# A nanobody against a cyanobacterial cupin

A tryptophan lies on one strand of this cupin from Cyanophyceae, with a glutamate on another strand and several loops completing the site that the nanobody covers. Nothing here has been measured: the structures and all changes in binding come from computation.

Target sequence: MFNNSNNPQASILYRHGDVLIRHIASLPVGAQKRLGATLAHGEITGHSHRIQQSHAVQLWVHGSDLFLEVKEPNATLVHEEHRAIELPQGLYHVWRQREYRPDAYVEVVD

Starting nanobody: QVQLVESGGGLVQPGRSLRLSCAASGYTVRYMLLAWYRQAPGKQRELVASILLDGDTYYADSVKGRFTISRDNGKNTVYLQMNSLKPEDTAVYYCNVRNSGYWGQGTQVTVSS

Residues are numbered sequentially along each chain, not by an antibody scheme. Every replacement is in the nanobody, and each candidate is compared with the parent, the best design up to that point.

## The CDR loops across the target's strands

Candidate 1, Met32→Asn in CDR1 with Asn99→His in CDR3, is predicted to be strongly deleterious. In the parent, Met32 rests against target Ser26 and Asn99 hydrogen-bonds to target His23. The variant cannot be placed reliably, so the loss cannot be traced to either position.

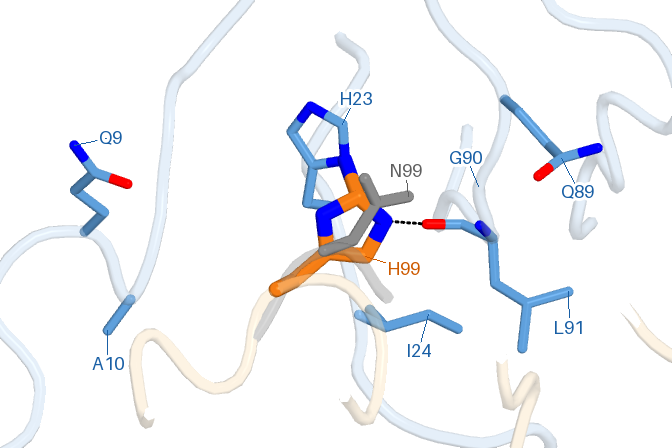
Asn99→His near target His23 and Gln89, with the old side chain gray, the new one orange and target residues blue. Dashes in these pictures mark polar contacts in a single prediction; only those that persist from model to model count as bonds in the text.

Candidate 2 combines Leu53→Thr in CDR2 with Gly101→Pro in CDR3 and comes out ahead in the prediction. Leu53 lay against target Leu27, Trp60 and Glu69, with a backbone hydrogen bond to Glu69. Thr53 keeps that bond, adds another to Glu69 and touches target Leu91; its hydroxyl plausibly suits the acidic neighbor. Pro101 makes no lasting contact but may stiffen its loop. The pose shifts, and both replacements are carried forward.

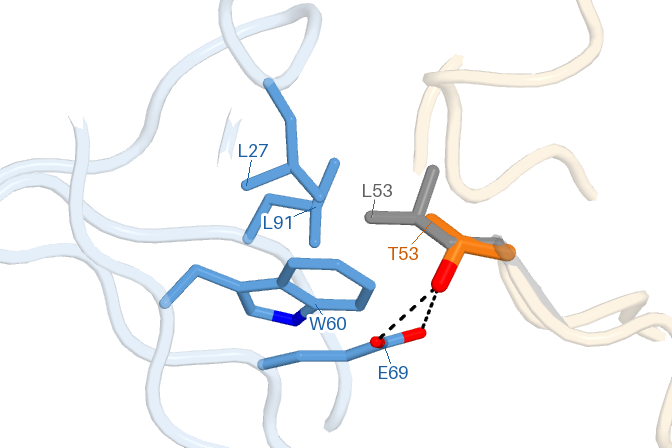
Leu53→Thr among target Leu27, Trp60, Glu69 and Leu91.

Candidate 3, Met32→His with Ser100→His in CDR3, is a far poorer predicted binder. Met32 contacted target Ser26, whereas Ser100 only grazed target His23. No dependable pose emerges. A second failure involving Met32 suggests that it matters, although it is never replaced alone.

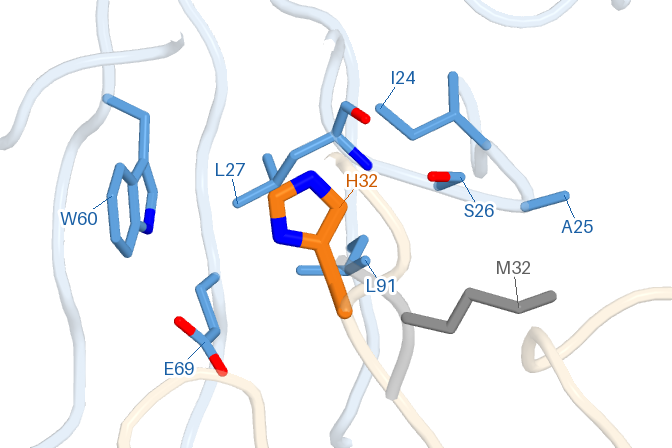
Met32→His laid onto the parent's pose, near target Ser26 and Leu27.

## Around target Glu69 and Leu91

Candidate 4, Leu33→Met in CDR1 with Thr53→Tyr, is computed to be highly unfavorable. Leu33 covered target Gln89, Gly90 and Leu91, and Thr53 bonded to target Glu69. Longer side chains may crowd this shared patch, but the placement is too uncertain to show it.

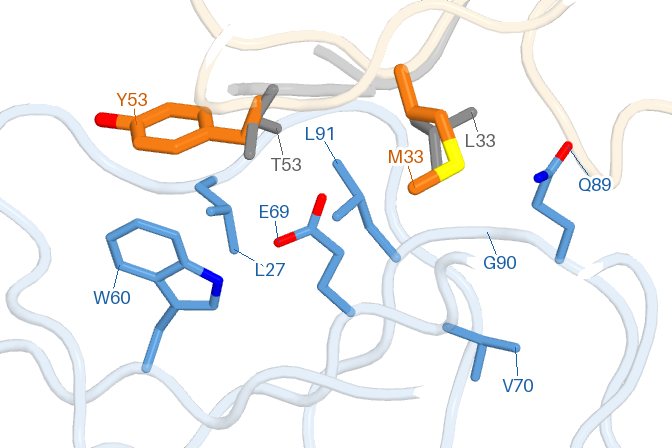
Leu33→Met and Thr53→Tyr near target Glu69, Gly90 and Leu91.

Candidate 5, Leu33→Val with Leu52→Phe in CDR2, is predicted to be neutral. Val33 trades target Gln89 and Gly90 for Glu69 while keeping Leu91. Leu52 touched only target Lys71, whereas the ring also reaches Glu69 and Gln89. As the pose shifts, binder Asp54 gains a salt bridge to target Lys33, but contacts with target Ala25, Ser26 and Leu27 are lost, perhaps offsetting the gains. The parent stays.

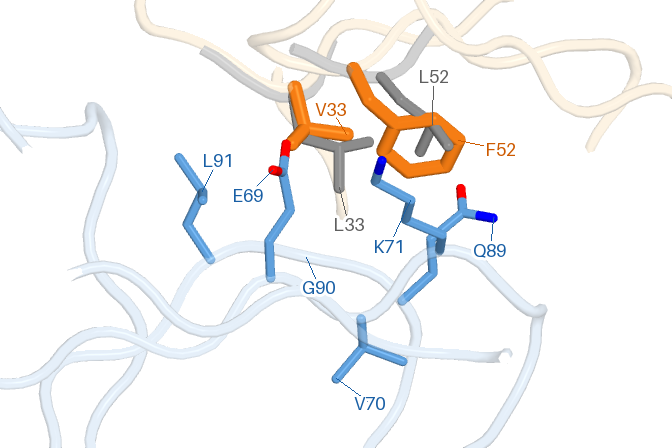
Leu33→Val and Leu52→Phe beside target Glu69, Lys71 and Leu91.

## The target's Ala25 loop and His23

Candidate 6, Tyr27→Glu in CDR1 with Val97→Leu in CDR3, falls far behind in the prediction. Glu27 hydrogen-bonds to target Ser26, where the tyrosine had lain against it, and Leu97 touches target Ala25 as valine did. Exchanging a ring for a charge may be costly, but these contacts hardly explain so large a drop.

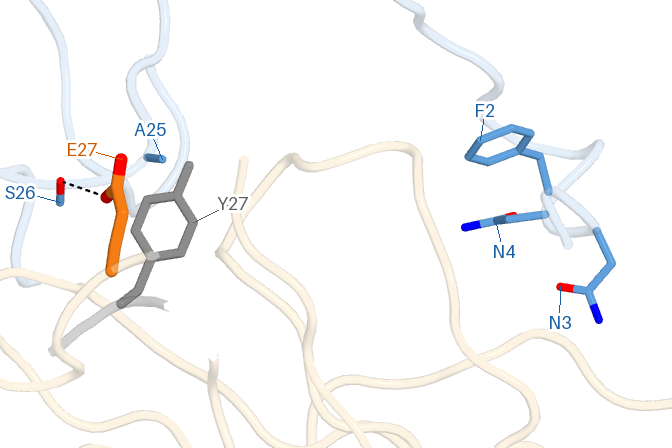
Tyr27→Glu beside target Ala25 and Ser26.

Candidate 7, Tyr31→Arg in CDR1 with Asn99→Val, is a poorer predicted binder. Arg31 retains the backbone pairing with target Leu27 and the contacts with target Leu27 and Val29, exchanging a hydrogen bond to target Ser26 for another to Leu27. Val99 touches target His23 and Pro88 but loses the asparagine's bonds to target Tyr92 and the Gln89 backbone. It may be too small to compensate.

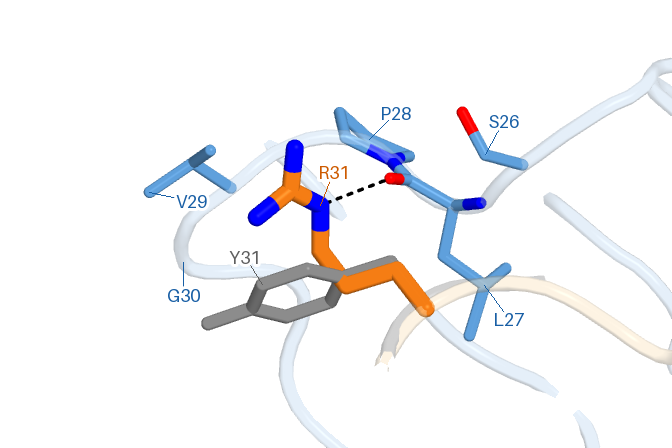
Tyr31→Arg beside target Ser26, Leu27 and Val29.

For candidate 8, Leu52→Phe with Asn99→Phe, the predicted effect is beneficial. Phe52 again extends from target Lys71 to Glu69 and Gln89, and binder Asp54 again pairs with target Lys33. Phe99 gives up the same hydrogen bonds as valine and also meets target His23 and Pro88, but its broad ring probably buries more surface. Neither replacement is isolated, and both enter the parent.

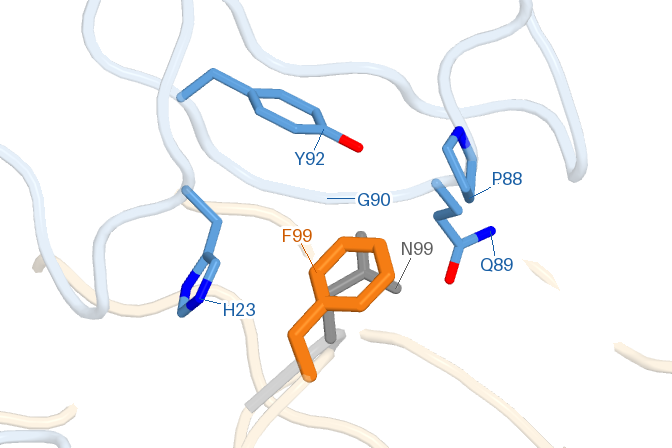
Asn99→Phe among target His23, Pro88 and Tyr92.

## The rim of the interface

Candidate 9, Tyr31→Phe with Tyr102→Phe in CDR3, leaves predicted binding about the same. Phe31 preserves the backbone pairing with target Leu27 and the contact with target Val29. Position 102, previously without a steady partner, only brushes target Asn7. Neither hydroxyl seems necessary, and the parent is retained.

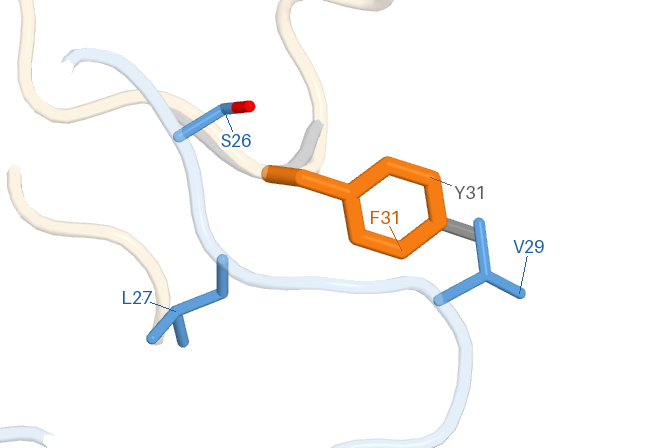
Tyr31→Phe beside target Leu27 and Val29.

Candidate 10, Tyr58→Phe in CDR2 with Pro101→Ser, is also computed to be neutral and is not adopted. Either ring lies against target Pro73. Pro101 touches target Gln9 in this parent, and serine adds Pro8, so proline appears dispensable here.

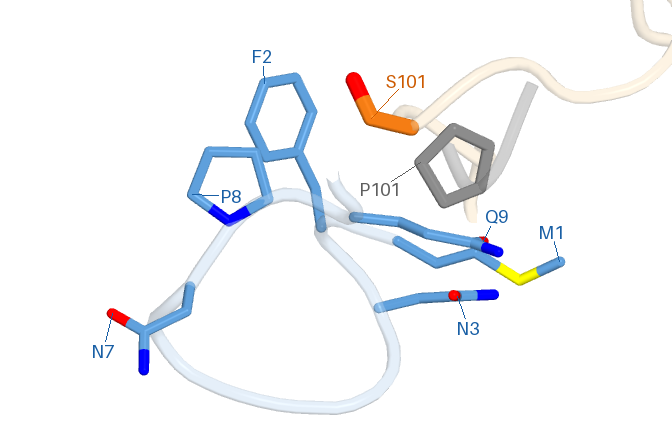
Pro101→Ser near target Pro8 and Gln9.

## The central patch and its flanks

Candidate 11, Leu33→Thr with Thr53→Leu, is predicted to be markedly deleterious. Thr33 hydrogen-bonds to target Glu69 but abandons target Gly90 and Leu91. Leu53 reaches target Trp60 and Leu91 while losing the side-chain bond to Glu69. The pose shifts and binder Asp54 leaves Trp60. The site seems to prefer a nonpolar residue at 33 and the hydroxyl at 53 over the reverse.

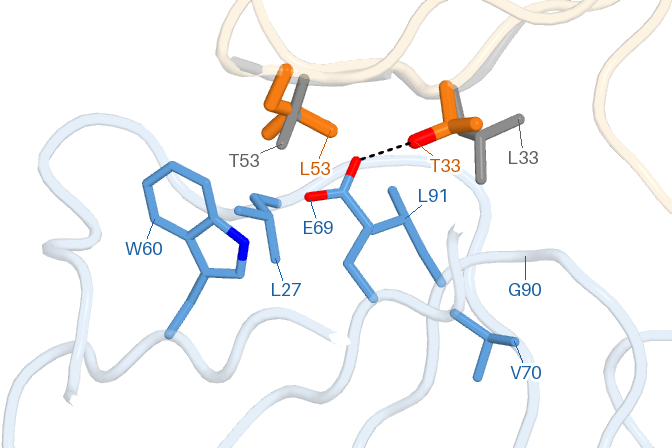
Leu33→Thr and Thr53→Leu near target Trp60, Glu69 and Leu91.

With Phe52→Gln and Ser100→Trp, candidate 12 comes out far behind in the prediction. Phe52 spanned target Glu69, Lys71 and Gln89, while Ser100 had no stable contact. The model finds no convincing arrangement; the lost ring, the added bulk or both could be responsible.

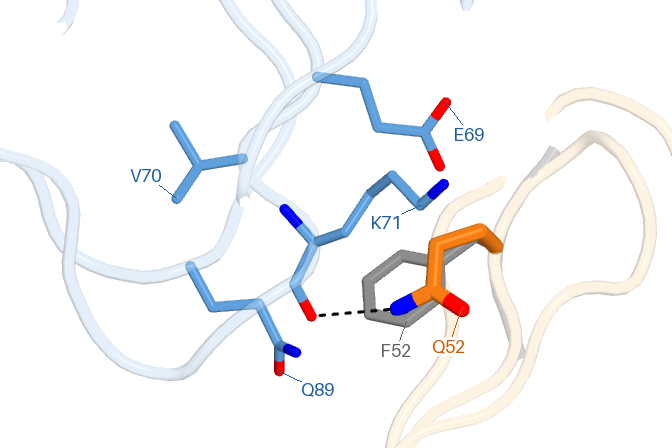
Phe52→Gln near target Glu69, Lys71 and Gln89.

Candidate 13, Val97→Asp with Tyr102→Gln, is level with the parent in the prediction and is not kept. Asp97 only skims target Ala25, which valine contacted, and position 102 remains free. The pose moves, separating binder Met32 from target Ser26 and drawing binder Phe99 from target Pro88 toward Ala10. Both replaced positions appear peripheral.

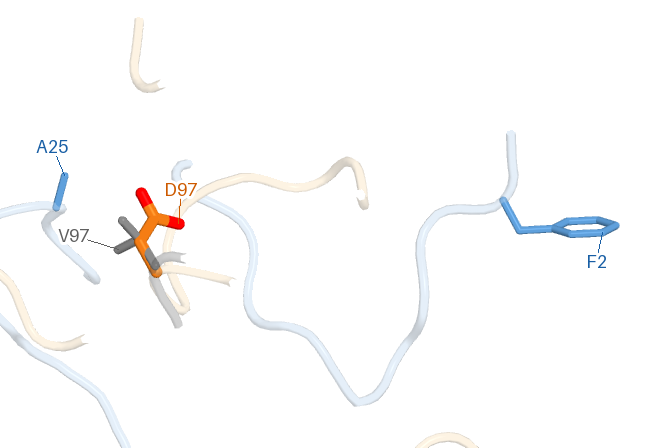
Val97→Asp near target Phe2 and Ala25.

Candidate 14, Asp54→Glu in CDR2 with Arg98→Met in CDR3, is computed to be strongly unfavorable. Glu54 keeps the salt bridges to target Lys33 and Lys71 and the contact with target Trp60. Met98 still lies against target Gln89 and Gly90 but lacks arginine's hydrogen bond to the Gln89 backbone. That bond is a plausible cause, though the longer acid may contribute, and binder Phe52 also loses target Glu69.

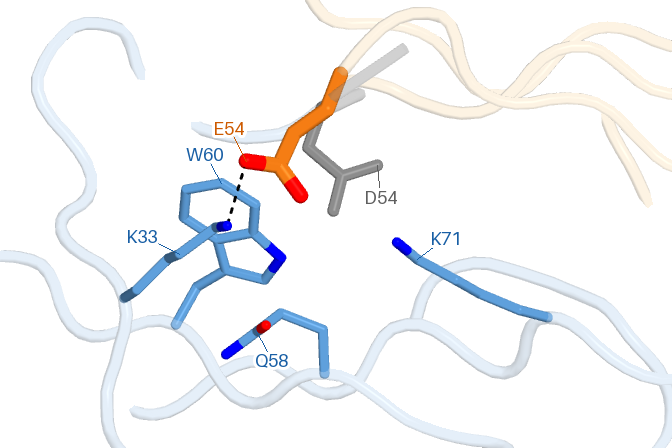
Asp54→Glu among target Lys33, Trp60 and Lys71.

Candidate 15, Val29→Ile with Leu33→Val, both in CDR1, is a better predicted binder. Neither residue at binder position 29 holds a steady target contact. Val33 exchanges target Gly90 for Glu69 and keeps Leu91, while binder Phe99 gains Gly90 and binder Tyr31 regains contact with target Leu27. The smaller valine may make room for Phe99, which candidate 5 lacked, but an indirect effect of Ile29 remains possible. Both are carried forward.

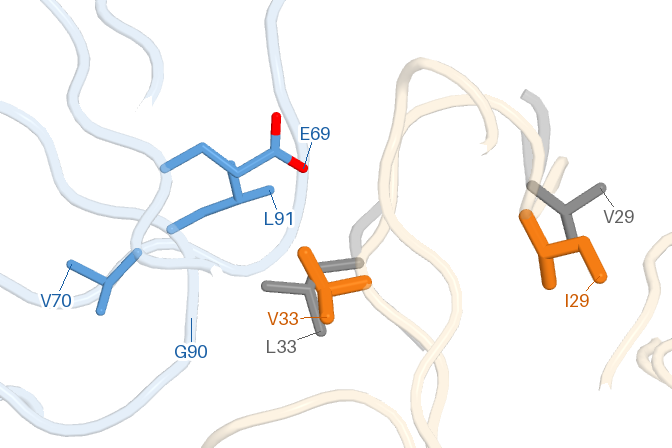
Val29→Ile and Leu33→Val, with target Glu69, Gly90 and Leu91.

## CDR2 beside target Pro73 and Gln89

Candidate 16, Ser50→Leu with Tyr58→Glu, both in CDR2, is a much poorer predicted binder. Leu50 replaces a hydrogen bond to target Gln89 with simple contact, and Glu58 leaves target Pro73. Both touch target Phe2 in a shifted pose, where binder Asp54 loses target Lys33 and Trp60. Bulk at 50 or charge at 58 may displace the loop.

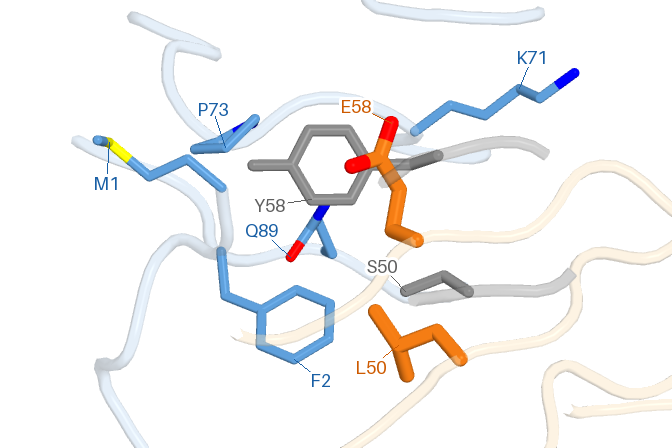
Ser50→Leu and Tyr58→Glu near target Phe2, Pro73 and Gln89.

Candidate 17, Tyr58→Asn with Tyr102→His, is predicted to be neutral, so the parent stands. Asn58 only brushes target Pro73 and its neighbors, and His102 loses a faint contact with target Pro8. The ring at 58 thus seems optional, which points to Leu50 or the added charge in candidate 16.

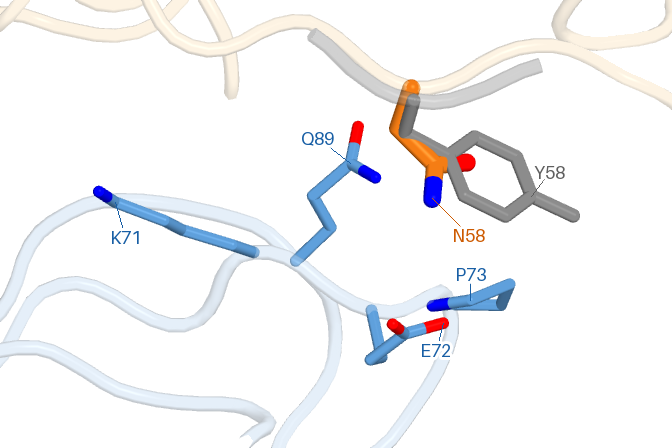
Tyr58→Asn near target Lys71, Glu72, Pro73 and Gln89.

## The assembled interface

The best design is candidate 15, which carries Val29→Ile, Leu33→Val, Leu52→Phe, Leu53→Thr, Asn99→Phe and Gly101→Pro. It is a far better predicted binder than the starting nanobody, and its interface is modelled with confidence.

Final nanobody: QVQLVESGGGLVQPGRSLRLSCAASGYTIRYMVLAWYRQAPGKQRELVASIFTDGDTYYADSVKGRFTISRDNGKNTVYLQMNSLKPEDTAVYYCNVRFSPYWGQGTQVTVSS

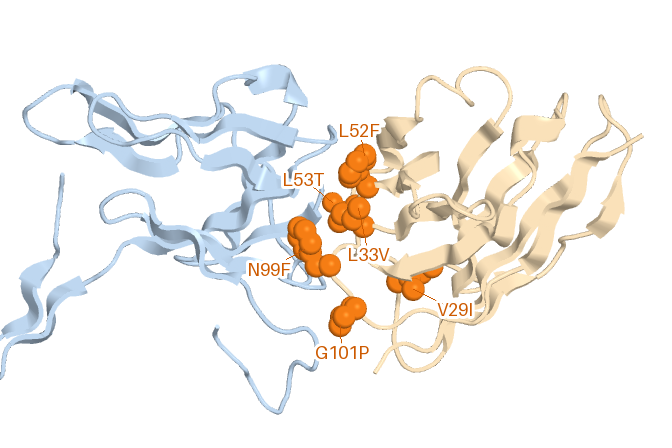
The final complex, with the target pale blue, the binder pale orange and side chains that differ from the start as orange spheres.

## What the target asks of a binder

The predictions, all drawn from paired replacements, favor a close fit around target Glu69 and Leu91: a small nonpolar residue at binder position 33, threonine at 53 to bond with Glu69, and an aromatic ring at 52 across Glu69, Lys71 and Gln89. A second ring at binder position 99 covers target His23 and the stretch from Gln89 to Tyr92.

Polar contacts frame this center. Binder Asp54 pairs with target Lys33 and Lys71, binder Asp56 also pairs with Lys71, and binder Ser50 and Arg98 hydrogen-bond to target Gln89. In CDR1, tyrosine or phenylalanine at 31 suits target Leu27 and Val29, and Met32 is best retained. Binder positions 58, 97, 101 and 102 tolerate some variation.

The predictions disfavor candidates with bulkier residues at binder positions 50, 53 or 100, polar residues at 33 or 52, glutamate at 27 or 58, or the Asp54 and Arg98 pair replaced.